# Editing a minibinder against a Methanocorpusculaceae protein adenylyltransferase

The target is a protein adenylyltransferase from Methanocorpusculaceae, possibly just one domain of it.

Target sequence: MSIRQTVLETLEHEYPYLQERFGLVQLRLFGSVSRGEDSEESDIDLLYIFKPEYETYQNLFALHEYLTELFGRKVDLVSEEWSGERFLSVVLQDAVTCSAGGMA

The starting binder is a helical miniprotein of 76 residues: QSVEELREMVRFVVRQFAYNRFRDPLSPEQLEMLIDRLYDILDELIDEVSDDEKAEEIVQYLLEKAKEEAEEILNQ

Predicted starting complex, target first:
């Protein structure tokens, strides 16, 4: 059974805190979970963008630890700004953006 | 907090960067090869990871090395 809805609901509930604590400009769910094709072994794949002053290795590590604890499974954090165009063009087709009202 | 935690953070960041930047051009096997090479380089520098400023410097150095090592792997 897919965890897609649970992950989306959790992210929407947590997003105000994540944004304030970790300086997120953007957080998107992608990969098998975003498509509802996940198994019990699937990682939760997230694309992120930090505010410039939050772009530190300490902040990335802290975000990763927080999300891993929150979801109780492996989280794969992917930098949207550091990713290649080919990768992004594929994953953004099915990505789900977190936030109040979406970042559109 | 501890030097050991800083070193774990450096390893984590290096691995995340390798995946984020090179997932597209490298196969999963090549990507692990890249990460292993970066970890070998880090092992030679590990004693220099002594505080936040030094950790950041070493991370930036390894990220530049990652570009060189990835190109070398692609050309094998």
């Amino acid at each position: 059974m897919s965890i897609r809805q649970t992950v989306l609901e959790t992210l929407e509930h947590e997003y105000p805190y994540l944004q304030e604590r970790f300086g997120l400009v953007q957080l998107r769910l992608f990969g098998s979970v975003s498509r509802g094709e996940d198994s019990e072994e699937s990682d939760i794949d997230l694309l992120y963008i930090f505010k410039p002053e939050y772009e530190t290795y300490q902040n990335l590590f802290a975000l990763h630890e927080y999300l891993t604890e929150l979801f109780g499974r492996k989280v794969d954090l992917v930098s949207e700004e550091w990713s290649g165009e080919r990768f992004l063009s594929v994953v953004l087709q099915d990505a789900v953006t977190c936030s109040a009202g979406g970042m559109a | 907090q501890s030097v050991e935690e800083l070193r774990e953070m450096v390893r984590f960041v290096v691995r995340q960067f390798a995946y984020n930047r090179f997932r597209d051009p490298l196969s999963p096997e090549q990507l692990e090869m890249l990460i292993d090479r970066l970890y070998d380089i880090l092992d030679e520098l590990i004693d220099e990871v002594s505080d936040d400023e030094k950790a950041e410097e070493i991370v930036q150095y390894l990220l530049e090395k990652a570009k060189e090592e990835a190109e070398e792997i692609l050309n094998q």

The site on the target includes a helix running from Y57 to H64, strand residues D76 to S79, and the stretch from W82 to F87. Every structure and outcome here comes from prediction, and none from measurement. Each trial edits the best design so far, called the parent, and edits always refer to binder residues.

## Trial 1: R23Y, D24E, D51Y

R23 and D24 sit in the loop after helix 1, and D51 lies just before helix 3. None has a known partner, because the starting binder cannot be placed reliably on the target. The variant ranks lower. Its position is just as uncertain, so contacts offer no explanation.

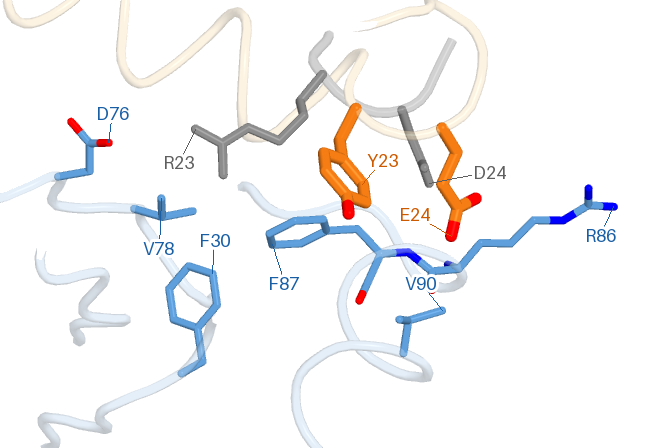
R23Y and D24E with target D76, V78, R86 and F87; in close-ups, old side chains are gray, new ones orange and target residues blue. Here and below, any dashes link polar atoms that lie close in one sampled model; the text counts only contacts that most of the models share.

## Trial 2: M9Q, N20Q, D24E

Glutamine replaces a greasy methionine and a shorter amide on helix 1, while the loop aspartate grows by a methylene. This design ranks below the parent and remains without a dependable pose.

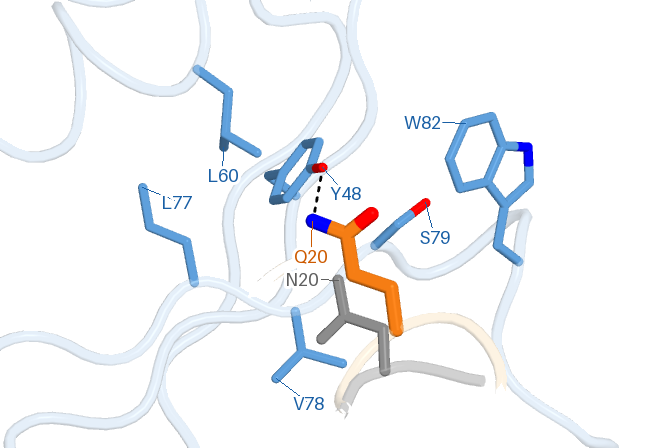
N20Q with target L77, V78, S79 and W82.

## Trial 3: F12H, V13M, D24G

Helix 1 receives a more polar ring at 12 and a longer hydrophobe at 13, and loop position 24 loses its side chain. The result is a lower rank, with no trustworthy interface to inspect.

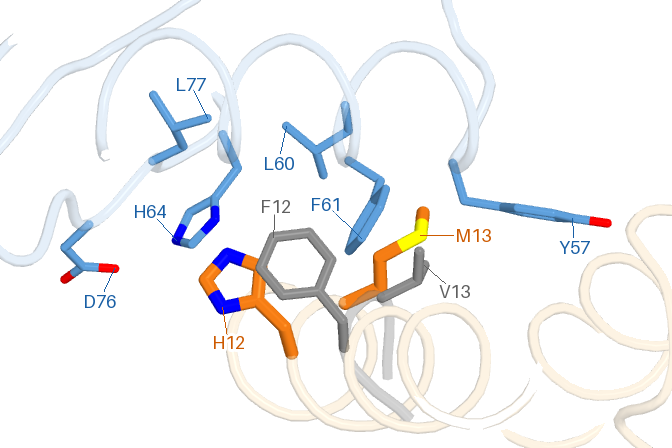
F12H and V13M with target Y57, L60, F61 and H64.

## Trial 4: F12W, N20H, A55Y

All three edits add aromatic bulk, two on helix 1 and one on helix 3. The rank is essentially unchanged. The larger rings do not settle the binder onto the target, and the starting design stays the parent.

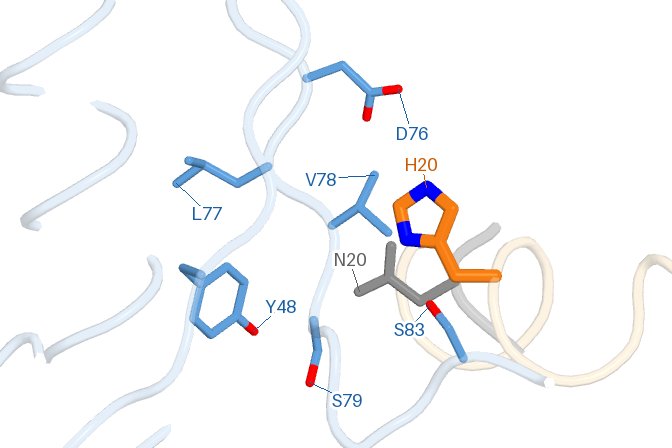
N20H with target Y48, V78 and S79.

## Trial 5: F12Y, R21F, R23Q

F12 gains a hydroxyl, and two arginines around the end of helix 1 give way to neutral residues. The variant ranks lower, and its docking is too uncertain to say why.

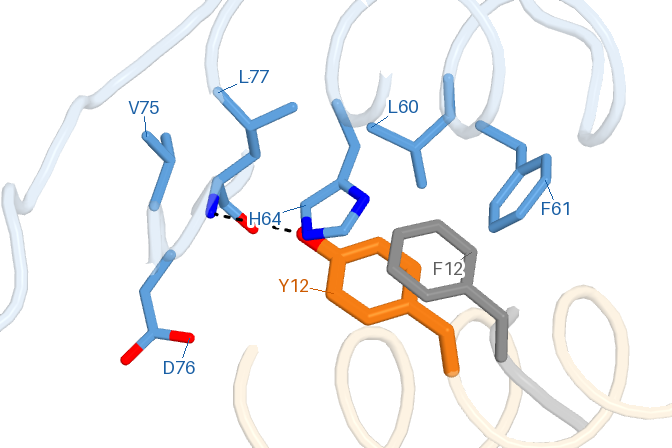
F12Y with target L60, F61 and H64.

## Trial 6: F12I, V13L, D52Q

Positions 12 and 13 stay hydrophobic but change shape, and the acid at the start of helix 3 becomes an amide. The design ranks beneath the parent, again with no credible placement.

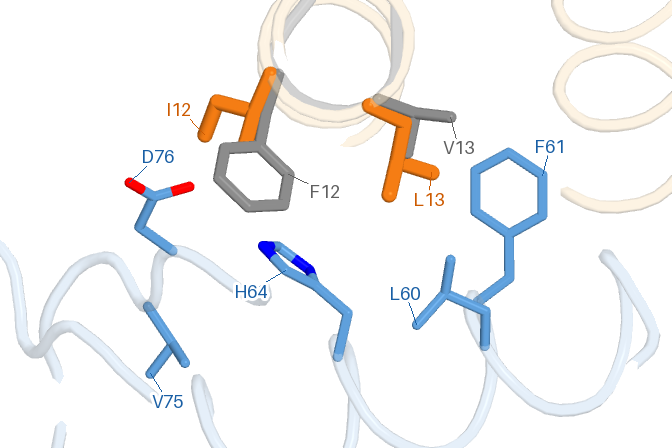
F12I and V13L with target L60, F61 and H64, the old binder laid onto the new pose.

## Trial 7: D24E, D52M, A55I

The longer loop acid now comes with two sizeable hydrophobes early in helix 3. This combination ranks lower. No defined interface emerges to use the added nonpolar surface.

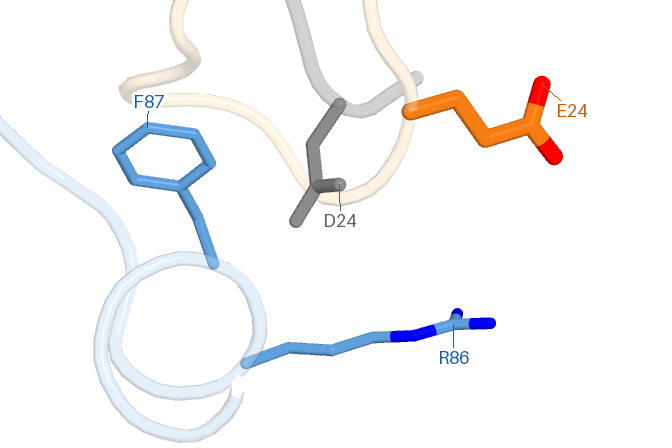
D24E with target R86 and F87.

## Trial 8: F12L, F17Y

On helix 1, one phenylalanine becomes aliphatic and another acquires a hydroxyl. The pair ranks below the parent, and the unresolved pose leaves the cause open.

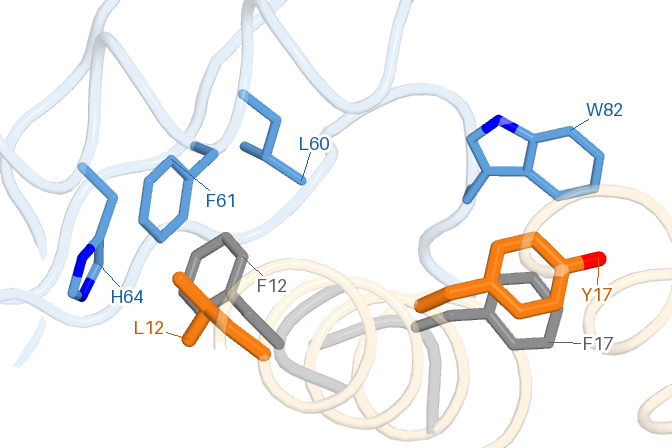
F12L and F17Y with target L60, F61, H64 and W82.

## Trial 9: F17G, D24E

Glycine removes the ring at 17 on helix 1, alongside the longer acid at 24. The rank is lower and the binder is still unplaced. Every variant with D24E has ranked lower, but always in company with other edits.

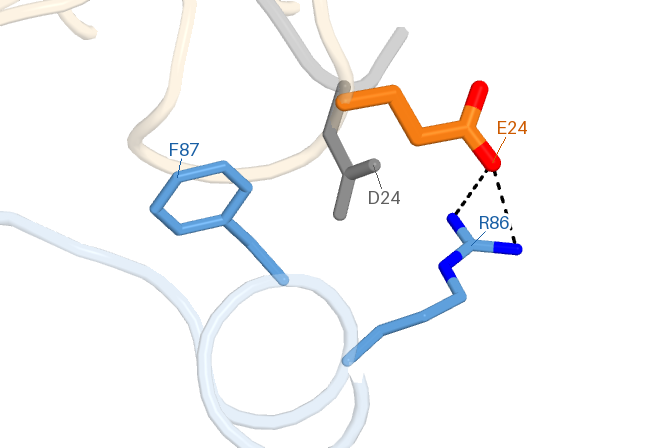
D24E with target R86 and F87.

## Trial 10: L6M, F17Y, A55G

Helix 1 takes a flexible methionine at 6 and tyrosine at 17, while helix 3 loses a methyl group at 55. None of the old residues has an established contact. The variant ranks far higher and becomes the parent.

There is now a confident pose. Binder M6 rests against target Y57, binder Y17 lies on target W82, and G55 just grazes Y57. Room at 55 may let helix 3 approach that tyrosine, which would fit the lack of gain with tyrosine or isoleucine there. No edit is isolated, though, and F17Y brought no gain when paired with F12L.

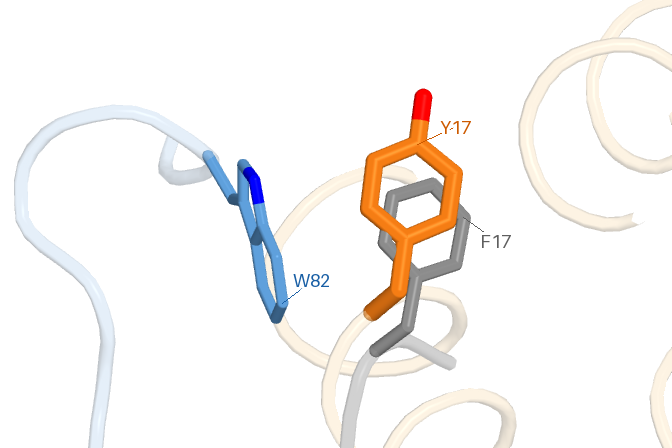
F17Y with target W82.

## Trial 11: N20E, E56H, L63K

In the parent, N20 sits against target V78 and W82 and hydrogen-bonds to the S79 backbone. On helix 3, E56 touches target T56 and bonds to the Y57 backbone, while L63 leans on W82.

With these replaced, the design ranks far lower and loses its defined pose. Backbone hydrogen bonds demand precise reach, which E20 and H56 may lack, and lysine puts a charge where leucine met an aromatic face. Any of these could be responsible.

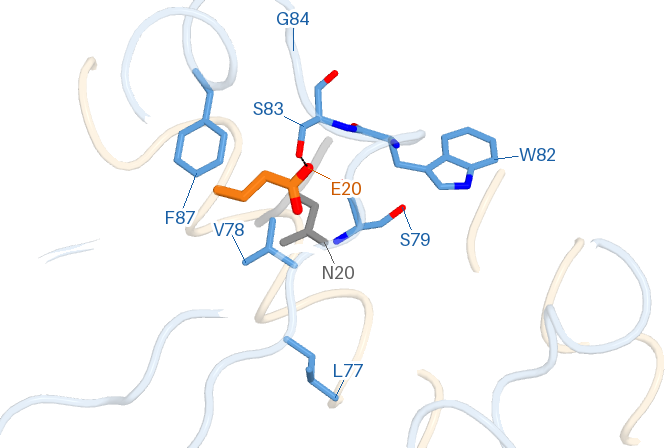
N20E with target V78, S79 and W82.

## Trial 12: F12T, V13Y, D24Q

The parent's F12 nestles among target L60, F61 and H64, and V13 contacts Y57 and L60. D24 only brushes R86 and F87. The variant ranks much lower.

The binder adopts a different pose, in which none of the new residues keeps a consistent hold on the target. Threonine is probably too small to cover the patch beneath F12, and tyrosine may be too large for the space at 13.

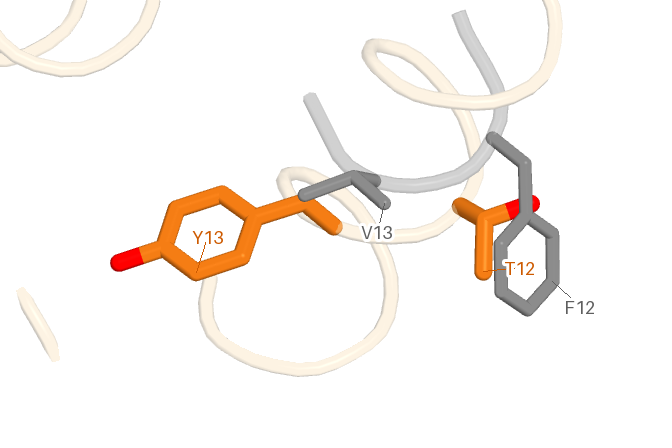
F12T and V13Y, the old binder laid onto the new pose, with no target residue close enough to draw.

## Trial 13: M6V, F12N, R23I

These edits alter M6, which touches target Y57, F12 on its largely nonpolar patch, and R23, which lies along target F87. The rank falls far below the parent's, and the pose is no longer reliable. Asparagine is a poor chemical match for L60 and F61, so losing the ring is again a plausible cause, though the other edits may contribute.

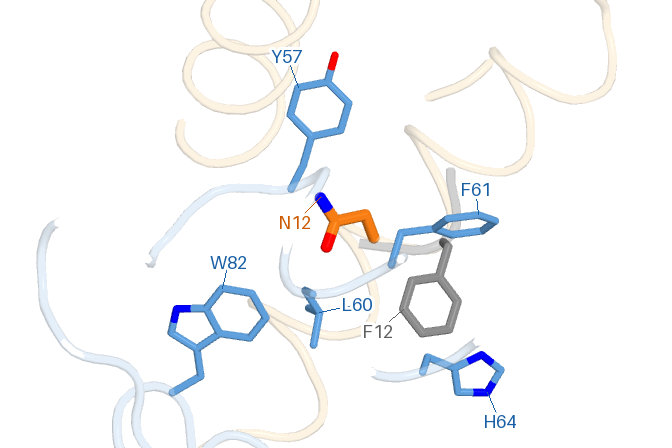
F12N with target L60, F61 and H64, the variant laid onto the parent's pose.

## Trial 14: N20V, E56W, L63Y

Valine and two aromatics replace N20 and E56, which bond to the target backbone at S79 and Y57, and L63, which meets W82. This design ranks far lower.

The binder shifts. V20 contacts target F30, D76 and V78, without the S79 bond. W56 lies over target E55, T56 and Y57 and bonds to the E55 backbone, while Y63 stays on W82. Binder R21 reaches F87, and R23 leaves F87 for a salt bridge with target D45. Binder V13 and V59 both lose Y57. The new contacts apparently fail to compensate for the original arrangement.

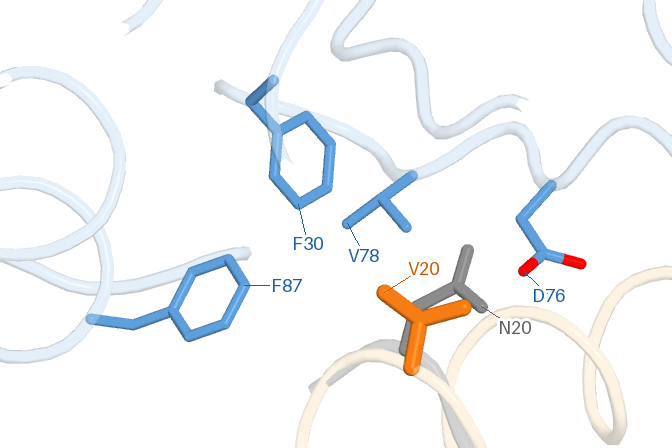
N20V with target F30, D76 and V78, the old binder laid onto the new pose.

## Trial 15: M6L, G55P, E56D

All three parent residues meet target Y57: M6 by packing, G55 glancingly and E56 through a backbone hydrogen bond. The variant ranks well below the parent, with no convincing pose. Proline could distort or crowd the start of helix 3, and aspartate may fall short of the backbone that glutamate reaches. The return to leucine at 6 cannot be judged separately.

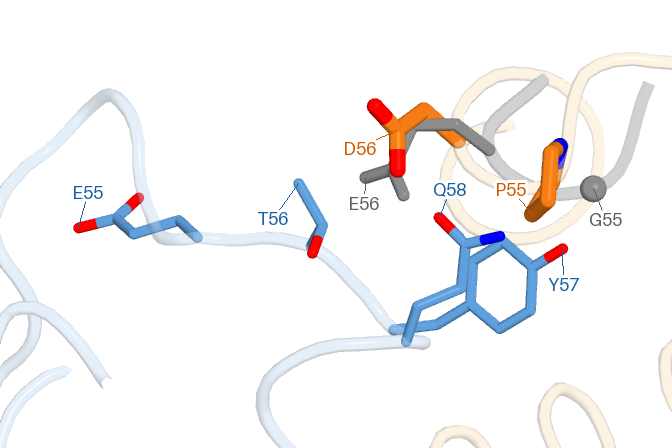
E56D and G55P with target T56, Y57 and Q58, the variant laid onto the parent's pose.

## Trial 16: M6Q, V13T, N20D

On helix 1, M6 contacts target Y57, V13 contacts Y57 and L60, and N20 bonds to the S79 backbone beside V78 and W82. Each is exchanged for a residue of similar size. The design ranks higher, and all three edits pass into the new parent.

T13 still packs against Y57 and adds a hydrogen bond to its backbone. D20 keeps the S79 bond and sits against that serine, while Q6 merely skims Y57 and Q58. Elsewhere, binder Q16 meets L60, binder D52 bonds to Q58, and R21 comes onto W82 as Y17 leaves it.

Threonine keeps valine's shape while offering a hydroxyl, and aspartate keeps asparagine's reach with a good acceptor for a backbone NH. Both plausibly help, although the gain belongs to the set.

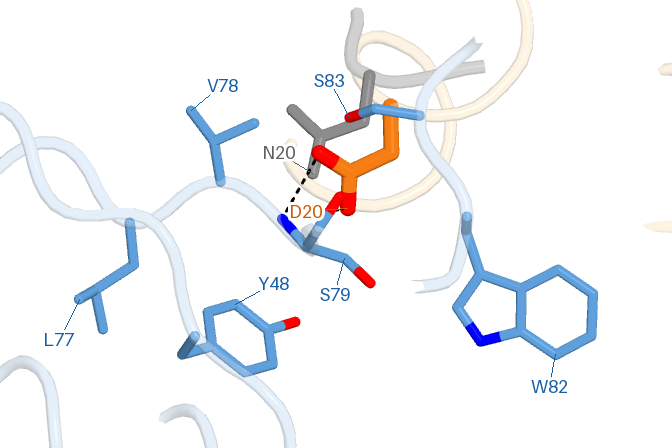
N20D with target V78, S79 and W82.

## Trial 17: M9G, D52N

M9 on helix 1 lies across target Y57, Q58 and F61, and D52 on helix 3 touches and hydrogen-bonds to Q58. The variant ranks above the parent, and both edits are kept.

G9 makes only faint contact with Y57 and F61. N52 retains Q58 and adds a hydrogen bond to Y57, perhaps because an amide can donate as well as accept. Farther away, binder D24 settles against G84 and bonds to the E85 and R86 backbone. Removing methionine may let the binder seat differently, but the two edits are not separated.

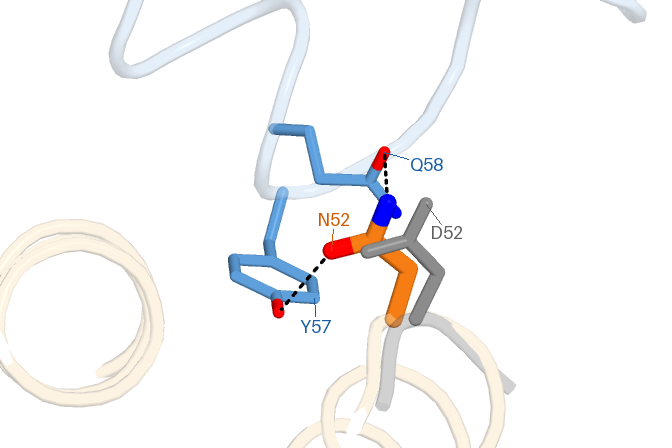
D52N with target Y57 and Q58.

## What this target wants from a binder

The trial 17 design is the best overall and ranks far above the start, with a confidently predicted interface. It carries L6Q, M9G, V13T, F17Y, N20D, D52N and A55G.

Final sequence: QSVEEQREGVRFTVRQYAYDRFRDPLSPEQLEMLIDRLYDILDELIDEVSDNEKGEEIVQYLLEKAKEEAEEILNQ

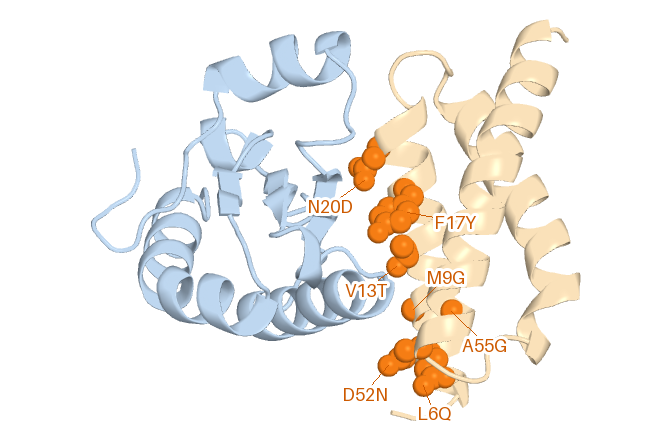
The whole final complex, with the target pale blue, the binder pale orange and side chains that differ from the start as orange spheres.

The predictions favor a binder that surrounds target Y57 from two helices. V10, T13, E56 and V59 pack against it, T13 and E56 bond to its backbone, and N52 bonds to both Y57 and Q58. That suggests a small hydroxyl-bearing residue at 13, glutamate at 56 and a short amide at 52. Glycine is accepted nearby at 9 and 55.

Next to this, phenylalanine at 12 covers target L60, F61 and H64, supported by Y17 and Q16 on L60 and E8 on F61. Polar side chains address the target's exposed backbone: Q16 at L77, the short acid D20 at S79, and D24 along E85 to F87. The long arginines at 21 and 23 lie on target W82 and F87.

The predictions disfavor designs with small polar residues at 12, bulk at 13 or 55, longer or nonpolar residues at 20, or replacements for E56 and L63. Because edits always came in groups, these preferences are inferences. Their common theme is to preserve the aromatic packing and give polar groups the right length to reach the target's backbone.